# Side-chain replacements in a nanobody against a Dabb family protein

The target is a Dabb family protein from Actinomycetospora.

Target sequence: MSVTHVVTFTWVEGTTPETVENIRARLQGWIDRGEGLDGLTAWHGGSDLGLAAGNAAFGVSATCVDRAAYVRYRDHPEHRAIISEHIAPHIATRSAVQFEHAS

Starting nanobody, numbered sequentially along the chain: QVQLQESGGGLVQAGGSLRLSCAASGYSFFLLEMGWYRQAPGKEREFVAAITPHGSTKYADSVKGRFTISRDNAKNTVYLQMNSLKPEDTAVYYCAATENSGRPPDYWGQGTQVTVSS

Predicted structure:
């Protein structure tokens, strides 16, 4: 059973679009290098499009072949570094879910 | 999973100070909202303080101005500095962590006793 992780964030007041783009680009760069991410089959991240009032500001979706692959993704040293240094200082709210599905 | 371990509780005279620490282990400390709750004998557990990943803080009215919550993300540790302690502050203090904003805490420590004597 594949596992998909979805997380959304809202940003603290004063967070600039340039800061958010830097976060997105750092995450994408890490994913594109792909080292230590065996079993990650899809990854998408980006800012909300503003298509509905009340949406979060940013979302990430990661699909893995199984729970173990998700745990390797979650606990990856580069992932943790990007979060601690670049994302966490700007998070106002966070909501996340992981669910199983067929491939 | 996230595991939480409190320390720093003890006996102190009214007007005194204590600093509680909570060491977190497991994944993603820096994504968690961290907090302190307390429970006096015969009472419900009550909110004391919380701190977001980016450092914003909230306090119960009964402790505002006397207690300070802080976090050290490099050490995966959250602190509660308690000043001007009163006998009414006597309770078991629990460290707590919340993964998703606006929800009750998901993880709890074992608690540490704080006793404030007259």
């Amino acid at each position: 059973m594949s596992v998909t992780h979805v997380v959304t964030f809202t940003w603290v007041e004063g967070t600039t679009p340039e800061t958010v783009e830097n976060i997105r680009a750092r995450l994408q760069g890490w994913i594109d290098r792909g080292e230590g991410l065996d079993g990650l089959t899809a990854w998408h991240g980006g800012s909300d499009l503003g298509l509905a009032a009340g949406n979060a500001a940013f979302g990430v979706s990661a699909t893995c072949v199984d729970r173990a692959a998700y745990v390797r993704y979650r606990d990856h040293p580069e992932h943790r570094a990007i979060i601690s240094e670049h994302i966490a200082p700007h998070i106002a709210t966070r909501s996340a879910v992981q669910f199983e599905h067929a491939s | 999973q996230v595991q939480l371990q409190e320390s720093g509780g003890g006996l102190v005279q009214a007007g005194g100070s204590l600093r509680l620490s909570c060491a977190a282990s497991g994944y993603s400390f820096f994504l968690l909202e961290m907090g302190w709750y307390r429970q006096a004998p015969g009472k419900e557990r009550e909110f004391v303080a919380a701190i977001t990943p980016h450092g914003s803080t909230k306090y119960a009215d009964s402790v505002k101005g006397r207690f300070t919550i802080s976090r050290d993300n490099a050490k995966n540790t959250v602190y509660l500095q308690m000043n001007s302690l009163k006998p009414e502050d006597t309770a078991v203090y629990y460290c707590a962590a919340t993964e998703n904003s606006g929800r009750p805490p998901d993880y709890w420590g074992q608690g540490t006793q704080v006793t404030v004597s007259s």

All structures and binding outcomes here are computational predictions, and none has been measured.

## Threonine in place of Asn100

With threonine in place of the nanobody's Asn100, we'd expect binding to be much weaker than the starting design's. In CDR3, Asn100 rests against the target's Ser95 and hydrogen-bonds to the backbone of Ala96, both in a strand. The threonine candidate has no reliable predicted pose. Its shorter, branched side chain may be unable to reproduce that bond.

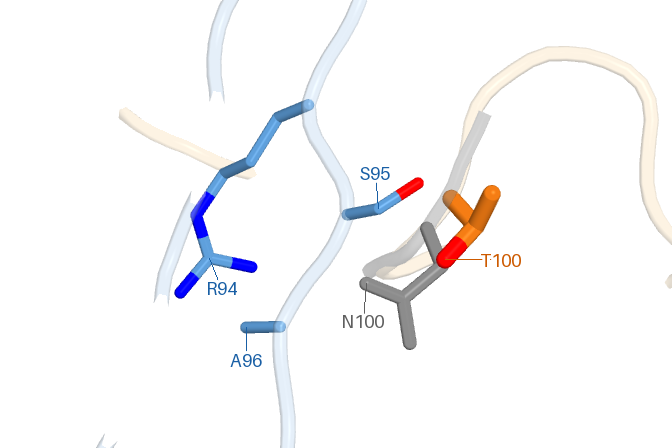
Threonine in place of Asn100 near Arg94, Ser95 and Ala96, with the old side chain gray, the new one orange and target residues blue. Each close-up shows one of several predicted models, with close polar atoms joined by dashes; the text goes by what most predictions agree on, which may be fewer bonds.

## Aspartate in place of Glu99

With the starting design as the baseline, aspartate in place of CDR3's Glu99 sharply lowers predicted affinity. Glu99 forms a salt bridge with the target's Arg94 and also hydrogen-bonds to it through its own backbone. With aspartate, the complex cannot be modelled with confidence. The charge is retained but the side chain is one carbon shorter, which suggests that reach matters.

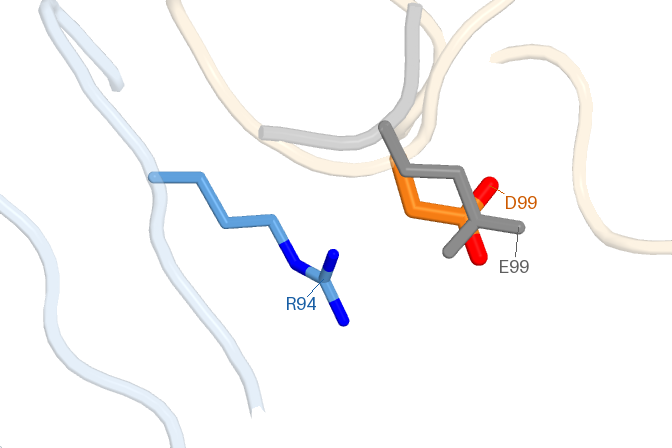
Aspartate in place of Glu99, beside the target's Arg94.

## Glutamine in place of Asn100

Glutamine in place of the nanobody's Asn100 greatly reduces predicted target engagement relative to the starting design. It keeps the amide and adds a carbon, yet no dependable pose emerges. Taken with threonine, this suggests that the bond to the target's Ala96 needs an amide at just asparagine's length.

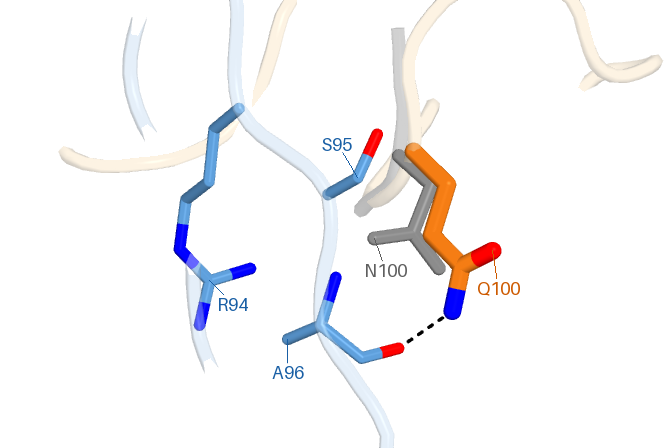
Glutamine in place of Asn100, with the target's Arg94, Ser95 and Ala96.

## Glutamine in place of Tyr27

With glutamine in place of CDR1's Tyr27, affinity is predicted to fall below the starting design's. Tyrosine lies against Arg74 in a helical part of the target. Glutamine instead meets Asp75 and Arg80, hydrogen-bonding to the latter. An aromatic ring may suit this surface better, though the contacts alone do not explain the decline.

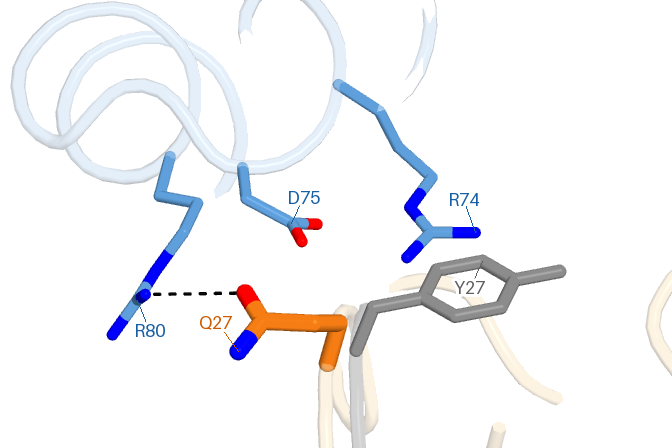
Glutamine in place of Tyr27, with the target's Arg74, Asp75 and Arg80.

## Isoleucine, tryptophan and arginine in place of Leu31, Glu99 and Ser101

Carrying isoleucine in place of Leu31, tryptophan in place of Glu99 and arginine in place of Ser101, the modelled complex appears far less stable than the starting one. Originally, CDR1's Leu31 touches the target's Ile83 and Arg94. CDR3's Ser101 sits against Thr93 and hydrogen-bonds with the backbone of Arg94, including through its own backbone.

The candidate's placement is uncertain. Removing a negative charge and adding a positive one near Arg94 could be costly, but no single replacement can be blamed.

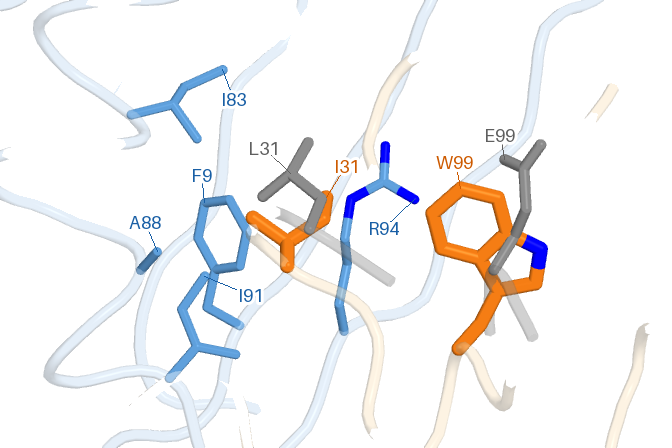
Isoleucine in place of Leu31 and tryptophan in place of Glu99, near the target's Ile83, Ile91 and Arg94.

## Phenylalanine, valine and asparagine in place of Tyr27, Phe30 and His54

With phenylalanine in place of Tyr27, valine in place of Phe30 and asparagine in place of His54, we'd expect stronger binding than the starting design's. In CDR1, Phe27 keeps the contact with the target's Arg74, while Val30 retains Ile83 and Ser84 but gives up Arg80. In CDR2, Asn54 touches Val12 and Pro89 and hydrogen-bonds to the backbone of Ile91, as histidine does.

These contacts neither explain the gain nor single out a replacement. All three carry forward in what is now the best design so far.

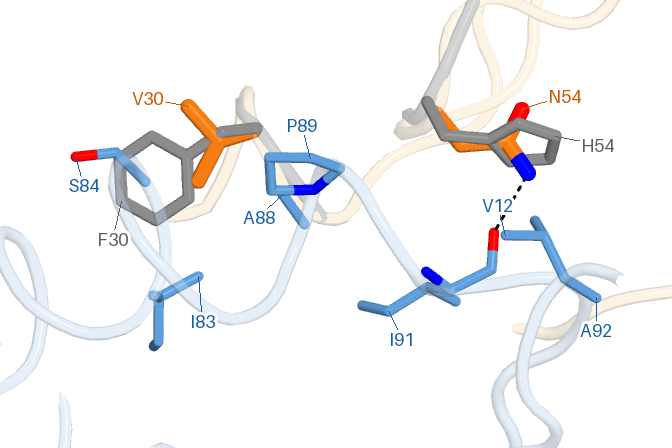
Asparagine in place of His54 and valine in place of Phe30, with the target's Val12, Ile83, Ser84, Pro89 and Ile91.

## Methionine, isoleucine and leucine in place of Phe27, Leu31 and Ser101

Against the best design so far, methionine in place of Phe27, isoleucine in place of Leu31 and leucine in place of Ser101 together lower predicted affinity steeply. These nanobody positions normally meet the target's Arg74, Ile83, Thr93 and Arg94. No trustworthy pose results, and this candidate alone cannot show which change is responsible.

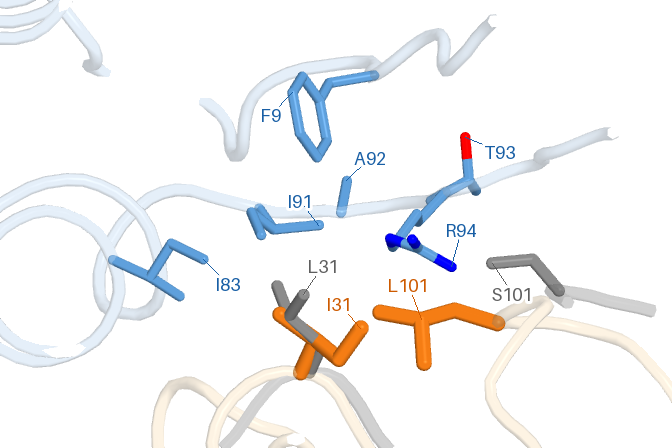
Leucine in place of Ser101 and isoleucine in place of Leu31, near the target's Ile83, Thr93 and Arg94.

## Tyrosine in place of Glu99

Tyrosine in place of the nanobody's Glu99 leaves predicted engagement far below that of the best design so far. The backbone hydrogen bond to the target's Arg94 survives, but the neutral ring cannot form the salt bridge. The nanobody's Asn54 also loses its bond to Ile91. Together with aspartate, this suggests that position 99 needs both charge and length.

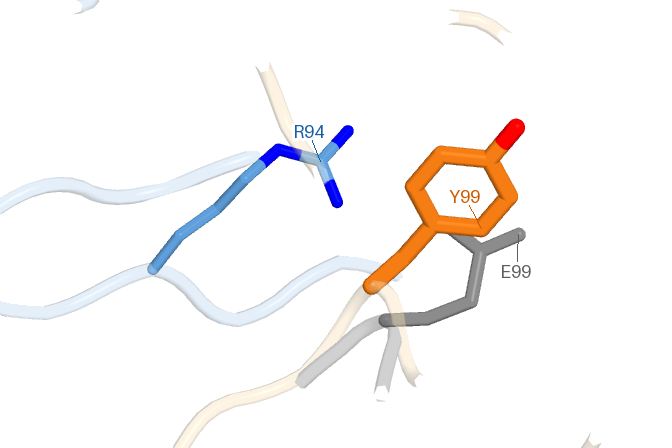
Tyrosine in place of Glu99, beside the target's Arg94.

## Leucine in place of Ser101

With leucine alone in place of the nanobody's Ser101, much of the predicted affinity of the best design so far is lost. Serine fits closely against the target's Thr93 and Arg94, whereas leucine yields no convincing pose. It is larger and lacks a hydroxyl, so it may disrupt the hydrogen bonding along this strand. This replacement could by itself account for the earlier triple candidate that contained it.

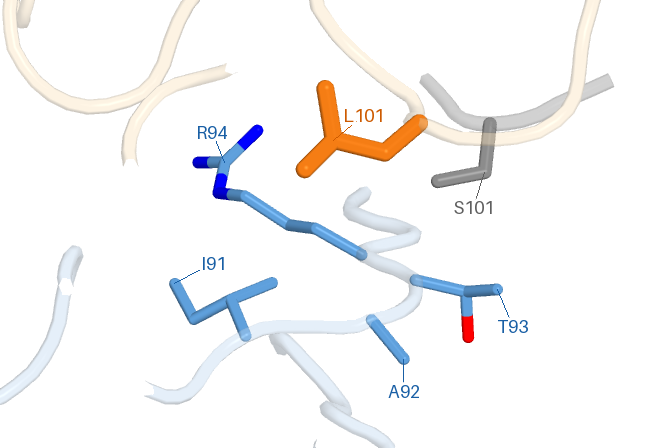
Leucine in place of Ser101, along the target's Ile91 to Arg94.

## Threonine in place of Leu31

Carrying threonine in place of the nanobody's Leu31, the modelled complex appears much less stable than with the best design so far. Leucine lies against the target's Ile83 and Arg94, which threonine only grazes. A smaller, more polar side chain probably leaves this patch poorly filled.

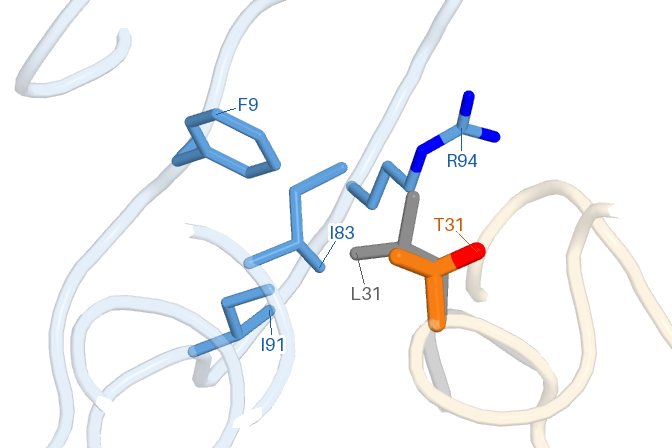
Threonine in place of Leu31, with the target's Phe9, Ile83, Ile91 and Arg94.

## Isoleucine in place of Leu31

With isoleucine in place of the nanobody's Leu31, we'd expect binding on par with the best design so far. It keeps the contact with the target's Arg94, though not with Ile83. Since threonine is branched in the same way, hydrophobic bulk seems to matter more here than exact shape. Leucine stays.

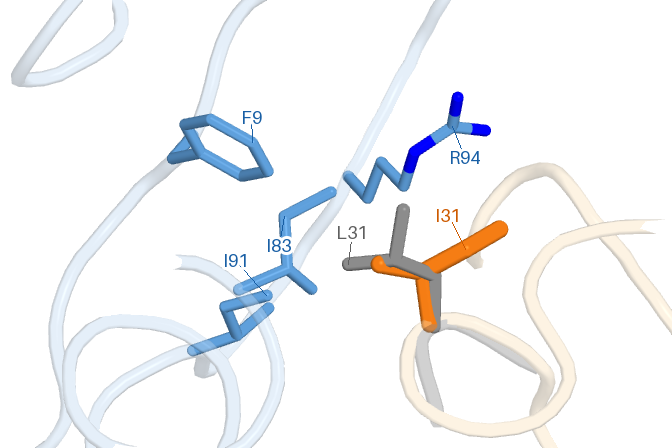
Isoleucine in place of Leu31, with the target's Phe9, Ile83, Ile91 and Arg94.

## Tyrosine in place of Asn54

Taking the best design so far as the baseline, tyrosine in place of the nanobody's Asn54 lowers predicted affinity. It still touches the target's Val12 and Pro89 but loses the hydrogen bond to the backbone of Ile91, in a loop. Histidine and asparagine both make that bond, so a polar group close to the nanobody's backbone probably helps.

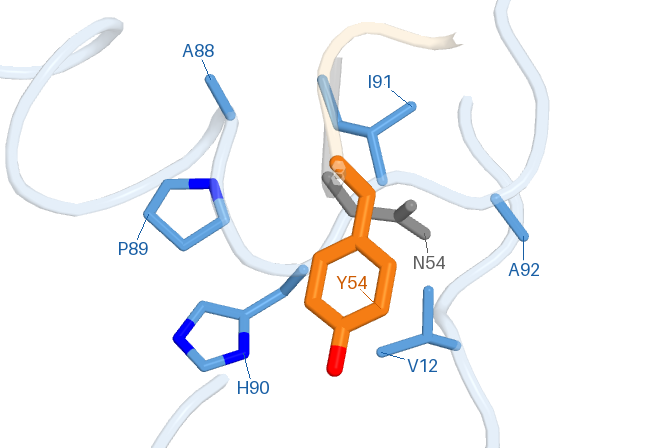
Tyrosine in place of Asn54, with the target's Val12, Pro89 and Ile91.

## Isoleucine in place of Pro53

Isoleucine in place of CDR2's Pro53 improves predicted engagement over the best design so far. Proline only brushes the target's Ala88, while isoleucine nestles against Ala88, Ile91 and Arg94. The gain plausibly comes from covering nonpolar surface that proline cannot reach. Ile53 is carried forward.

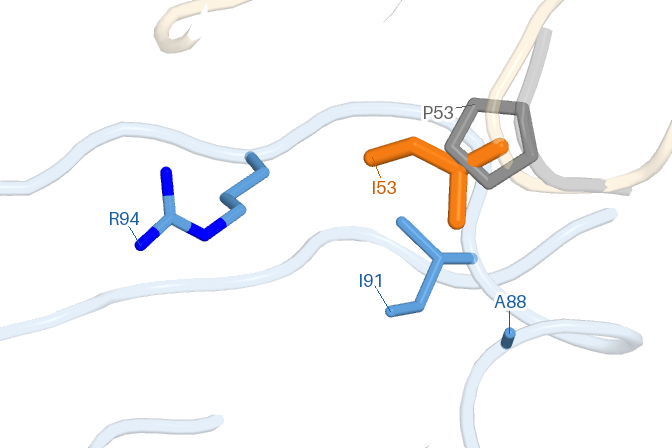
Isoleucine in place of Pro53, with the target's Ala88, Ile91 and Arg94.

## Tyrosine in place of Ser101

With tyrosine in place of the nanobody's Ser101, predicted affinity drops far below that of the best design so far. Serine's close fit to the target's Thr93 and Arg94 gives way to an unresolved pose. Tyrosine has a hydroxyl too, but on a large ring that probably cannot fit beside the strand.

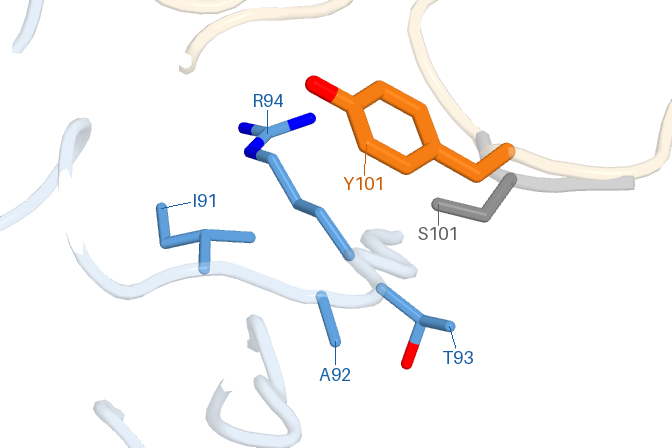
Tyrosine in place of Ser101, along the target's Ile91 to Arg94.

## Serine in place of Gly26

Carrying serine in place of CDR1's Gly26, the modelled complex appears more stable than with the best design so far. Glycine has no consistent target contact, and serine only skims Arg80. Elsewhere, the nanobody's Phe27 leaves Arg74, while Glu99 regains its salt bridge with Arg94, which is not steady in the preceding best design. Serine may act indirectly by restricting the loop's shape. Ser26 is kept.

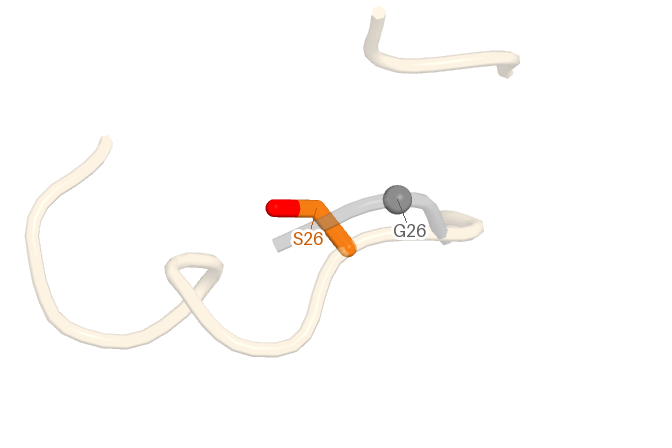
Serine in place of Gly26, with no target residue close enough to be drawn.

## Aspartate in place of Ser101

With aspartate in place of the nanobody's Ser101, we'd expect much weaker binding than for the best design so far. It still touches the target's Thr93, but the hydrogen bonds with Arg94's backbone disappear. The nanobody also loses Glu99's salt bridge and Asn54's contact with Val12. Every replacement tried here is larger than serine, and a carboxylate also cannot donate a hydrogen bond as a hydroxyl can.

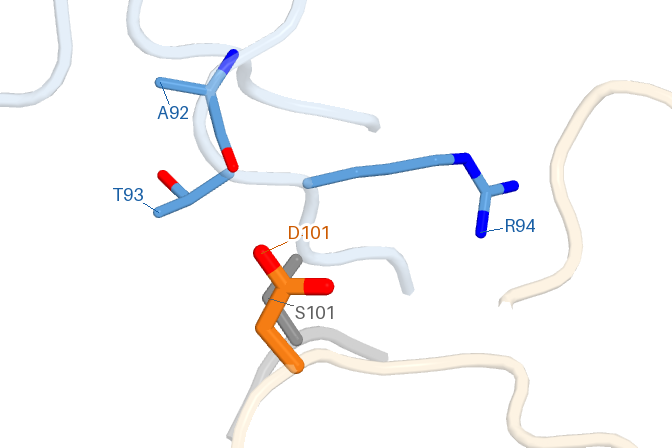
Aspartate in place of Ser101, with the target's Ala92, Thr93 and Arg94.

## Tryptophan in place of Val30

Relative to the best design so far, tryptophan in place of the nanobody's Val30 greatly lowers predicted affinity. Valine meets the target's Ile83 and Ser84. Tryptophan keeps Ile83 but trades Ser84 for Arg80, and Glu99's salt bridge with Arg94 is lost. The starting design accommodates phenylalanine here, but the larger double ring may push the nanobody out of position.

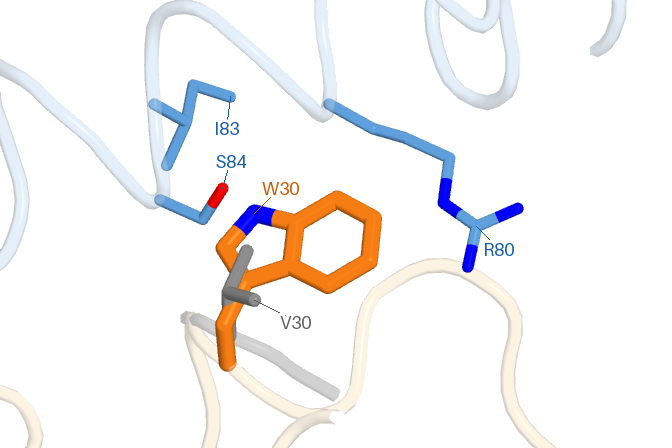
Tryptophan in place of Val30, with the target's Arg80, Ile83 and Ser84.

## The final design

The best design overall carries Ser26, Phe27, Val30, Ile53 and Asn54. It is predicted to bind far better than the starting nanobody, with a confidently modelled interface.

Final sequence: QVQLQESGGGLVQAGGSLRLSCAASSFSFVLLEMGWYRQAPGKEREFVAAITINGSTKYADSVKGRFTISRDNAKNTVYLQMNSLKPEDTAVYYCAATENSGRPPDYWGQGTQVTVSS

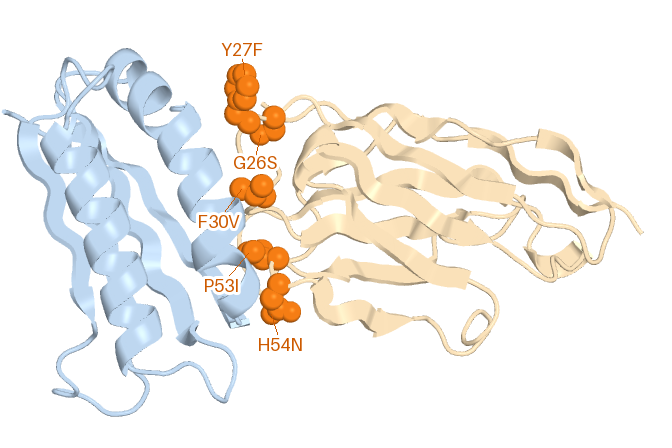
The whole final complex, with the target pale blue, the nanobody pale orange and side chains that differ from the start as orange spheres.

## What this target wants from a binder

The predictions favor keeping CDR3 closely matched to the target's strand from Thr93 to Ala96. That means glutamate at nanobody position 99 to reach Arg94, asparagine at 100 to bond with Ala96's backbone, and a small serine at 101. Every replacement tried at these positions comes with a large predicted loss, even the conservative ones.

In CDR2, they favor hydrophobic isoleucine at 53 against the target's Ala88, Ile91 and Arg94, beside a compact hydrogen-bonding residue at 54. In CDR1, they favor leucine or isoleucine at 31, serine over glycine at 26 and, more tentatively, valine at 30 and an aromatic ring at 27. In the final model, Phe27 lies against the target's Asp75, while its backbone and the framework's Asn73 and Asn76 hydrogen-bond to the target's Arg80.

Beyond CDR3, the predictions argue against glutamine at 27, tryptophan at 30, threonine at 31 and tyrosine at 54. They also counsel caution with any replacement that disturbs the salt bridge to Arg94 from a distance.